# A nanobody against a Citrus S-protein homolog

The target is an S-protein homolog from Citrus: MLLLSLIISSMCMMSNAVRRRQVNITNKVGKNVLVRCRSKNDDLHEHLLRNDQTYSFSFKHNIFRTTLFFCRFTWDDKLHCFNIYDAHRDACTNCNWSFFTDGPCLAETPKNKTTCFIYH

The starting nanobody, numbered sequentially along its chain: QVQLQESGGGLVQAGGSLRLSCAASRSISSFDGINWYRQPPGMQRELVATIYKDGTTNYADSVKGRFTISRDRARNTVYLQMNSLKPEDTGVYYCNAAEVDIARRRTIYYWGQGTQVTVSS

Folding the sequences together gives this model.
């Protein structure tokens, strides 16, 4: 009974882990940045990030692959926008973003690869 | 898969010279640019020198006149000649290759593991 219960619990946690995605967003601008990320159904509200601070959030993977998180990054009274997660573009389950003055960069696999974008 | 391997780092006295090498597993002509970055102790990584596909070069102000980036297509290698070294040049030096994907509005960077350069006073 106990062993079977642990096996069943482990199988449930594995199913949820496969379906969950995490996004980590680290400020590399060198200034305090206000970050607000939103999806169709969720508003993650505004967060103040100091340089080198990380904001993280997680969500359940949509089986139709329609999940989109749009983020606004504000510093020096200027707005910078980027889709930090796009289910059609992104394959990562734990997505490690760093945003710079010139744009956001995703740490890729293999570990020696980084892909950098331009803000919208 | 792209691999970059740096070599030639070491300990040198101020005023001395070192030559760093970056060997690529893919033709260096296939990249839009090859860069040298450095990371001083406790600081962020900074761009030092670039050689573009067309052979033009660019340098950080702090190294102009002292450092020279060059390439040898036959050996598939990029070099950084570092002269008149100062203690401020101490750090880990990274080779980096860049591919620009205009259609997807992105740049892909491949990084080497780094080589330590230490300049003693």
């Amino acid at each position: 009974m106990l062993l079977l219960s642990l096996i069943i619990s482990s199988m449930c946690m594995m199913s949820n882990a496969v379906r969950r995605r995490q996004v980590n967003i680290t400020n590399k601008v060198g200034k305090n940045v206000l970050v607000r990320c939103r999806s169709k159904n969720d508003d993650l509200h505004e967060h103040l990030l100091r340089n080198d601070q990380t904001y993280s959030f997680s969500f359940k993977h949509n089986i139709f692959r329609t999940t989109l998180f749009f983020c606004r990054f504000t510093w020096d009274d200027k707005l910078h926008c980027f889709n930090i997660y796009d289910a059609h573009r992104d394959a990562c389950t734990n997505c490690n973003w760093s945003f710079f003055t010139d744009g956001p960069c995703l740490a890729e696999t293999p570990k020696n690869k980084t892909t950098c974008f331009i803000y919208h | 898969q792209v691999q970059l391997q740096e070599s030639g780092g070491g300990l040198v006295q101020a005023g001395g010279s070192l030559r760093l090498s970056c060997a690529a597993s893919r033709s260096i002509s296939s990249f839009d640019g090859i860069n040298w970055y450095r990371q001083p102790p406790g600081m962020q990584r900074e761009l030092v020198a670039t050689i573009y596909k067309d052979g033009t070069t660019n340098y950080a102000d702090s190294v102009k006149g002292r450092f020279t980036i060059s390439r040898d297509r036959a050996r598939n290698t990029v070099y950084l000649q570092m002269n008149s070294l100062k203690p401020e040049d101490t750090g880990v030096y990274y080779c980096n290759a860049a591919e620009v994907d205009i259609a997807r509005r992105r740049t892909i960077y491949y990084w080497g593991q780094g080589t330590q350069v230490t300049v003693s006073s």

All structures here are modeled, and every effect on binding is a computed estimate that has not been tested in the lab.

## CDR3 along the target's strand

The first mutant is I108L+Y109F, in the binder's CDR3, and computed binding goes down. The binder's I108 rests against target K113, whereas leucine leans on T115. Phenylalanine keeps the tyrosine's backbone hydrogen bond to target T114 and its contact with C116, and also packs against T114. In the binder's framework, Q44 gains a hydrogen bond to target D52, while W111 picks up K113 but loses a backbone hydrogen bond to N112. That loss may matter, though neither mutation can be blamed alone. The starting design remains the parent.

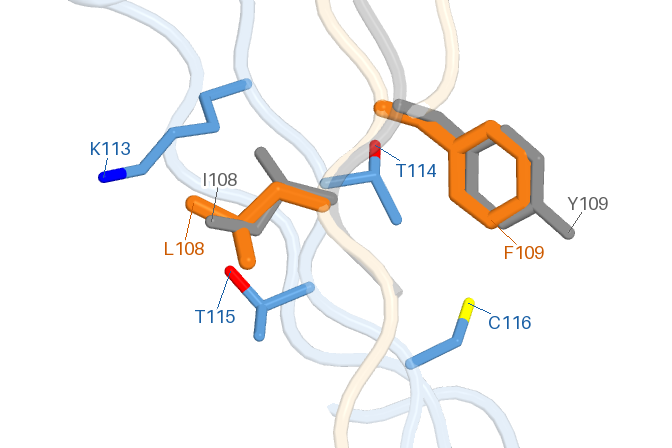
I108L+Y109F beside target K113, T114, T115 and C116, with old side chains in gray, new ones in orange and target residues in blue. Dashes in these pictures mark polar contacts in a single prediction; the text goes by what most predictions agree on, which may be fewer bonds.

With Y109W alone, computed binding also goes down. Tryptophan retains the backbone bond and the C116 contact and adds packing on target T114, while the binder's I108 reaches T115. However, the binder's W111 loses its hydrogen bond to T114. The larger ring may disturb the fit of its neighbors, and it is not kept.

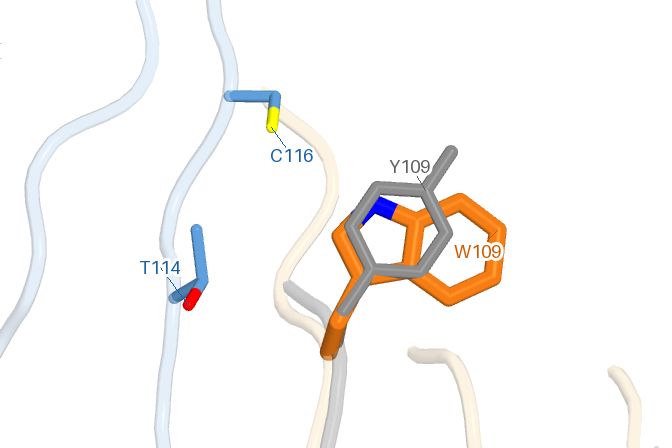
Y109W with target T114 and C116.

R105K leaves computed binding about the same. Arginine and lysine at this CDR3 position both only graze target C116, F117 and I118. Each is long, flexible and positively charged, which probably makes them interchangeable here. The parent keeps its arginine.

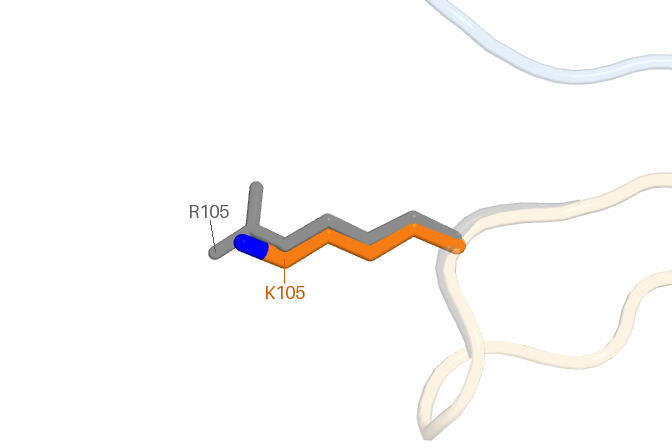
R105K, with no target residue near enough to be drawn.

Next comes I108V+Y109H, and computed binding goes up. Valine touches target K113 just as isoleucine does, and histidine preserves both the backbone bond to T114 and the packing on C116, so the contacts do not explain the gain. Both side chains are smaller, and valine's branched shape suits an extended backbone, so the pair may lie more easily along the target's strand. The credit cannot be divided between them. This mutant becomes the parent.

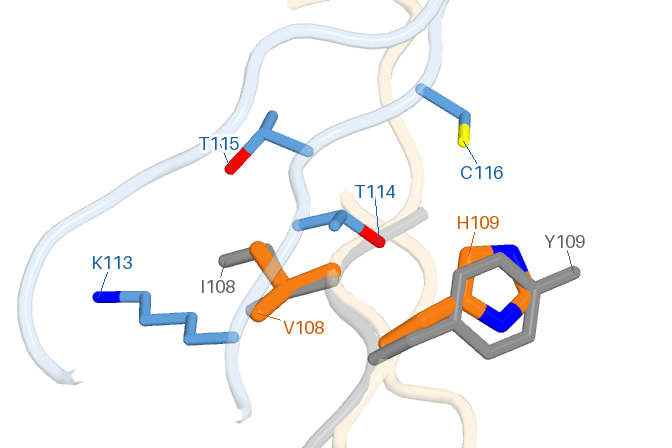
I108V+Y109H against target K113, T114, T115 and C116.

## Side chains around the backbone pairing

Y110W makes computed binding go up again. The binder's tyrosine packs against target K113, while tryptophan covers both K113 and the target's P110, in the adjoining loop. Proline rings and the hydrocarbon stem of lysine are good partners for an aromatic face, and the wider indole seems able to span the two. W110 is carried forward in the new parent.

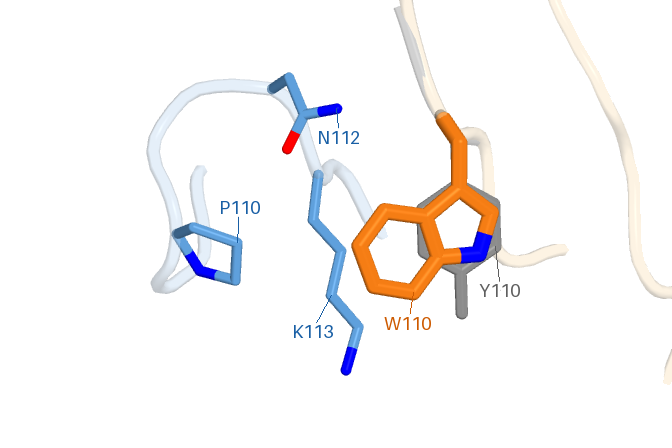
Y110W near target P110, N112 and K113.

Computed binding goes down sharply with H109W. The backbone hydrogen bond to target T114 survives, but the packing that histidine makes on C116 is gone. Tryptophan has now fared worse than both tyrosine and histidine at this position, with different contact changes each time, which suggests that a double ring is too bulky here. Histidine stays.

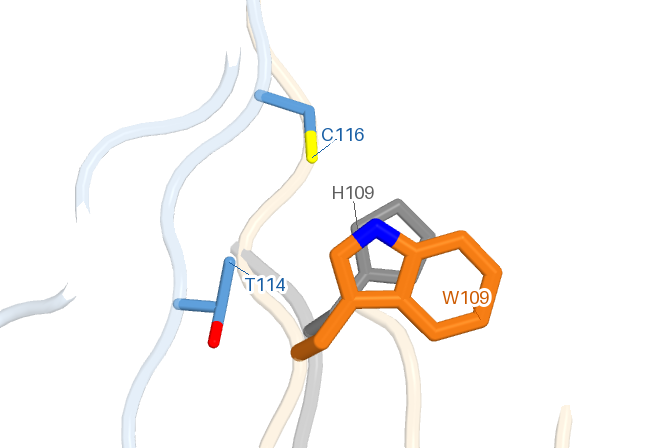
H109W with target T114 and C116.

For R105W, computed binding goes down steeply. In the parent, this arginine merely brushes the target from C116 to Y119, yet with tryptophan the model finds no reliable placement for the binder. Such light contacts cannot account for so large an effect. Perhaps a big hydrophobic ring alters how CDR3 folds. The mutation is dropped.

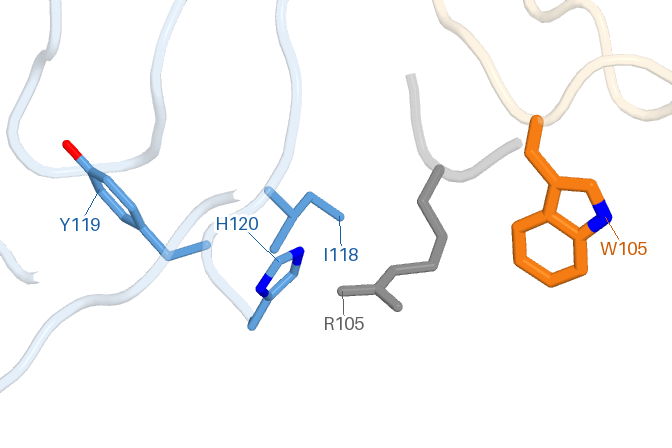
R105W overlaid on the parent's pose, near target I118, Y119 and H120.

T107V makes no real difference to computed binding. This CDR3 residue holds target C116 through a hydrogen bond between the two backbones, which valine makes just as threonine does. The side chains have nearly the same branched shape, so the hydroxyl appears dispensable. The parent is unchanged.

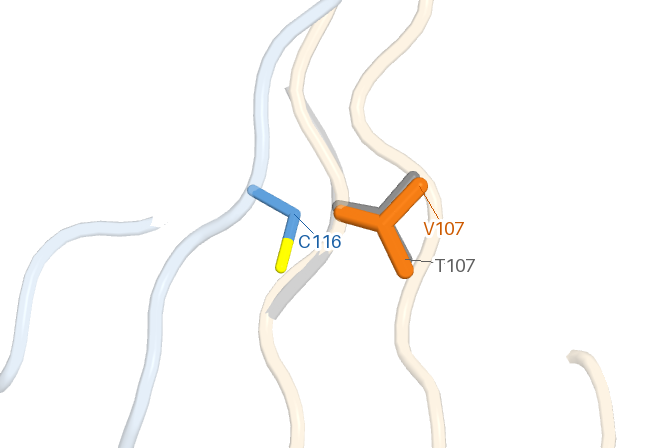
T107V beside target C116.

R105L sends computed binding down by a wide margin. Leucine still skims target C116, F117 and I118, losing only a faint touch on Y119, so the contacts again say little. With lysine tolerated and both hydrophobic replacements costly, the likeliest reading is that this position needs a flexible, polar side chain, possibly the positive charge itself. R105 is retained.

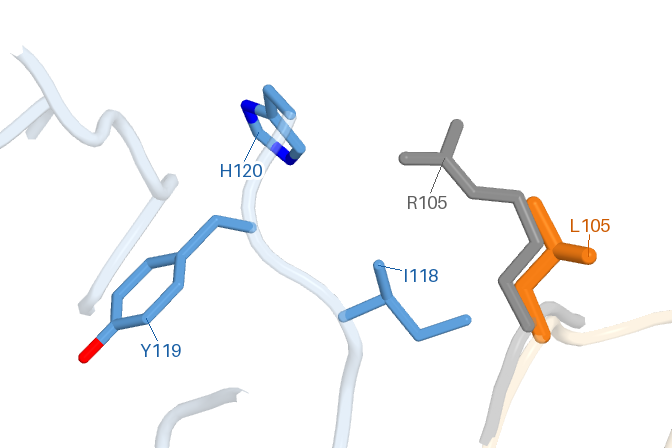
R105L with target I118, Y119 and H120.

With W110M, computed binding goes a long way down. Methionine makes no lasting contact with the target, where tryptophan covers P110 and K113. The binder also shifts, and its framework residue V2 loses a backbone hydrogen bond to target N112. A thin, flexible chain apparently cannot replace a flat ring that helps hold the binder in position, so the parent keeps W110.

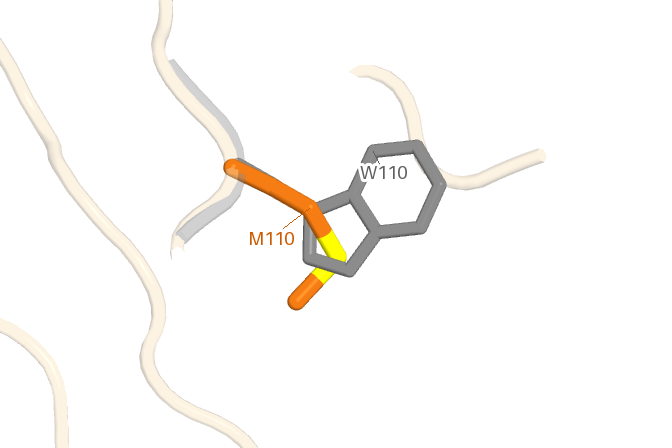
W110M, with the parent overlaid on the mutant's pose and no target residue close enough to be drawn.

## The CDR3 loop and its neighbors on the target

The next mutation is R106G, and computed binding goes up. The binder's R106 packs against target T115 and F117, which glycine hardly reaches. In exchange, the binder's R104 now packs on target R89, forms a salt bridge with target E108 and makes a hydrogen bond to T115. Removing the side chain probably frees space, or lets the loop bend, so that a better-placed arginine can engage. A residue that touches the target may still be in the way of a more useful one. This mutant becomes the parent.

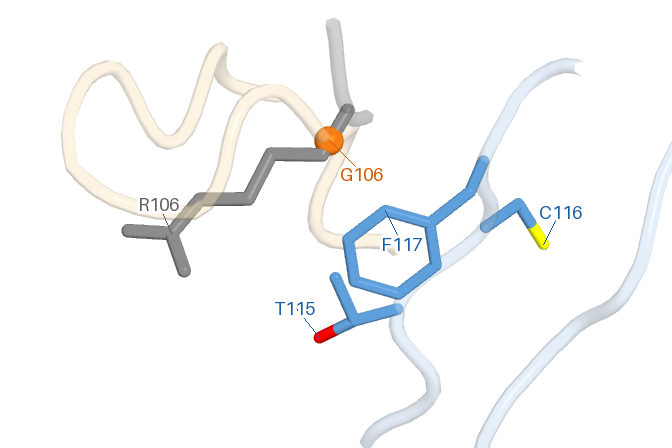
R106G beside target T115, C116 and F117.

Tried on this new parent, T107V once more leaves computed binding essentially level. The backbone bond to target C116 is present with either residue, which supports the idea that the main chain does the work here. Threonine remains.

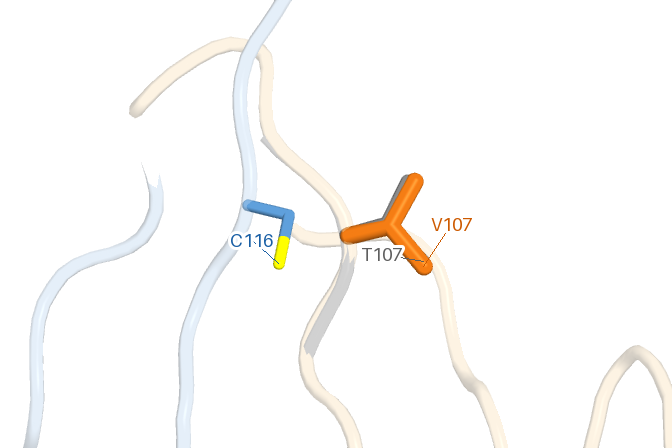
T107V in the G106 background, with target C116.

Computed binding goes down heavily with W110V. The parent's tryptophan lies across target P110 and K113, whereas the mutant has no dependable modeled pose. Valine is hydrophobic but presumably too short to cover that surface. Together with methionine, it suggests that hydrophobicity alone is not enough, and it is discarded.

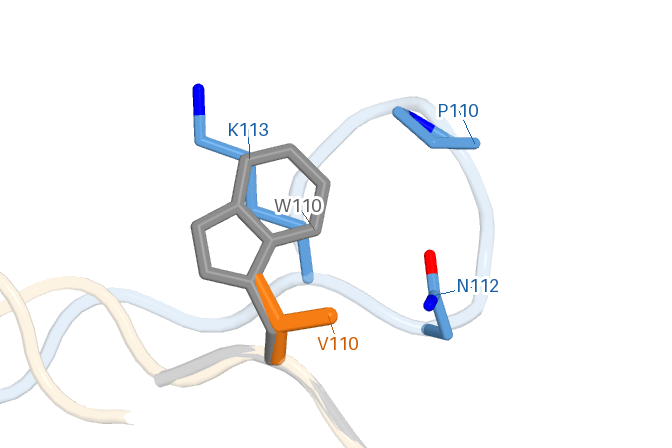
W110V overlaid on the parent's pose, near target P110, N112 and K113.

T107N+W110A takes computed binding far down as well. The parent has a backbone bond from T107 to target C116 and its tryptophan on target P110 and K113, but the mutant cannot be placed with confidence. Losing the ring could be enough, given the other replacements of W110. Asparagine is also less suited to a strand than threonine, but its own effect is unknown. Neither mutation is kept.

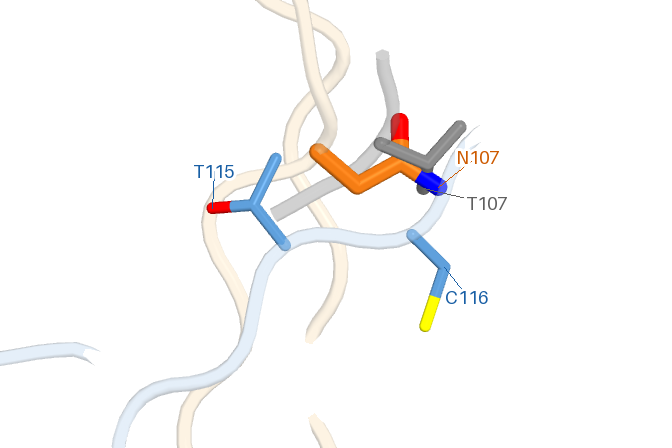
The T107N mutation of T107N+W110A, overlaid on the parent's pose near target T115 and C116.

Under H109E, computed binding goes down markedly. Histidine bonds to the backbone of target T114 and packs on C116, while glutamate leaves the model without a convincing complex. A negative charge may be hard to accommodate against the cysteine, and glutamate offers no ring to pack there. The parent stays as it is.

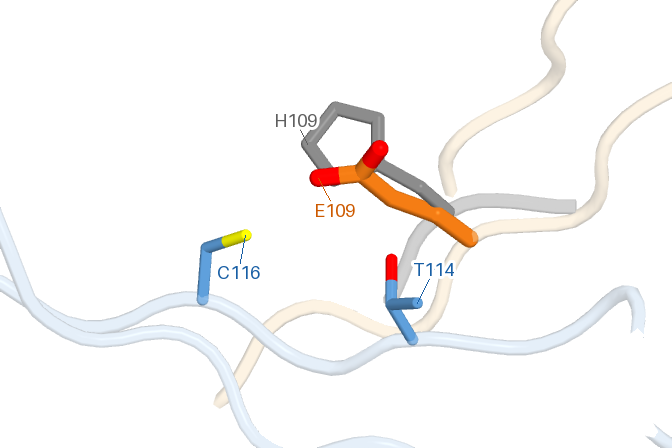
H109E overlaid on the parent's pose, with target T114 and C116.

## The whole interface

The best design carries R106G+I108V+Y109H+Y110W. Its computed binding is far above that of the starting nanobody, and its interface is predicted with confidence.

Its sequence is: QVQLQESGGGLVQAGGSLRLSCAASRSISSFDGINWYRQPPGMQRELVATIYKDGTTNYADSVKGRFTISRDRARNTVYLQMNSLKPEDTGVYYCNAAEVDIARRGTVHWWGQGTQVTVSS

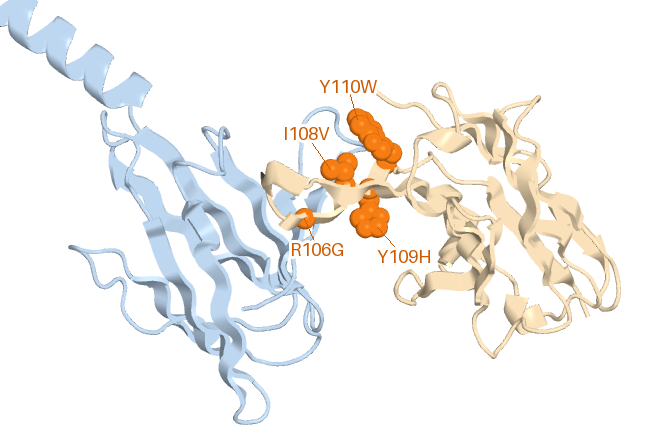
The final complex, with the target in pale blue, the binder in pale orange and the side chains that differ from the start as orange spheres.

## What this target wants

The predictions favor a binder that pairs its backbone with the target's strand and the loop leading into it. Binder residues 107, 109 and 111 bond to target C116, T114 and N112, respectively. At the binder's N-terminus, Q1 rests on target P110 and V2 bonds to N112.

Along this stretch, the models prefer compact side chains at binder positions 107 to 109. Threonine and valine serve equally at 107, and valine at 108 with histidine at 109 is the best pairing tried. Binder position 110 calls for a broad aromatic ring, preferably tryptophan, to cover target P110 and K113. Earlier in CDR3, glycine at 106 appears to let R104 reach target R89, E108 and T115, while 105 does best with arginine or lysine despite its faint contacts.

The choices to avoid, by these predictions, are tryptophan or glutamate at binder position 109, leucine at 108 paired with phenylalanine at 109, hydrophobic residues at 105, and giving up the aromatic ring at 110.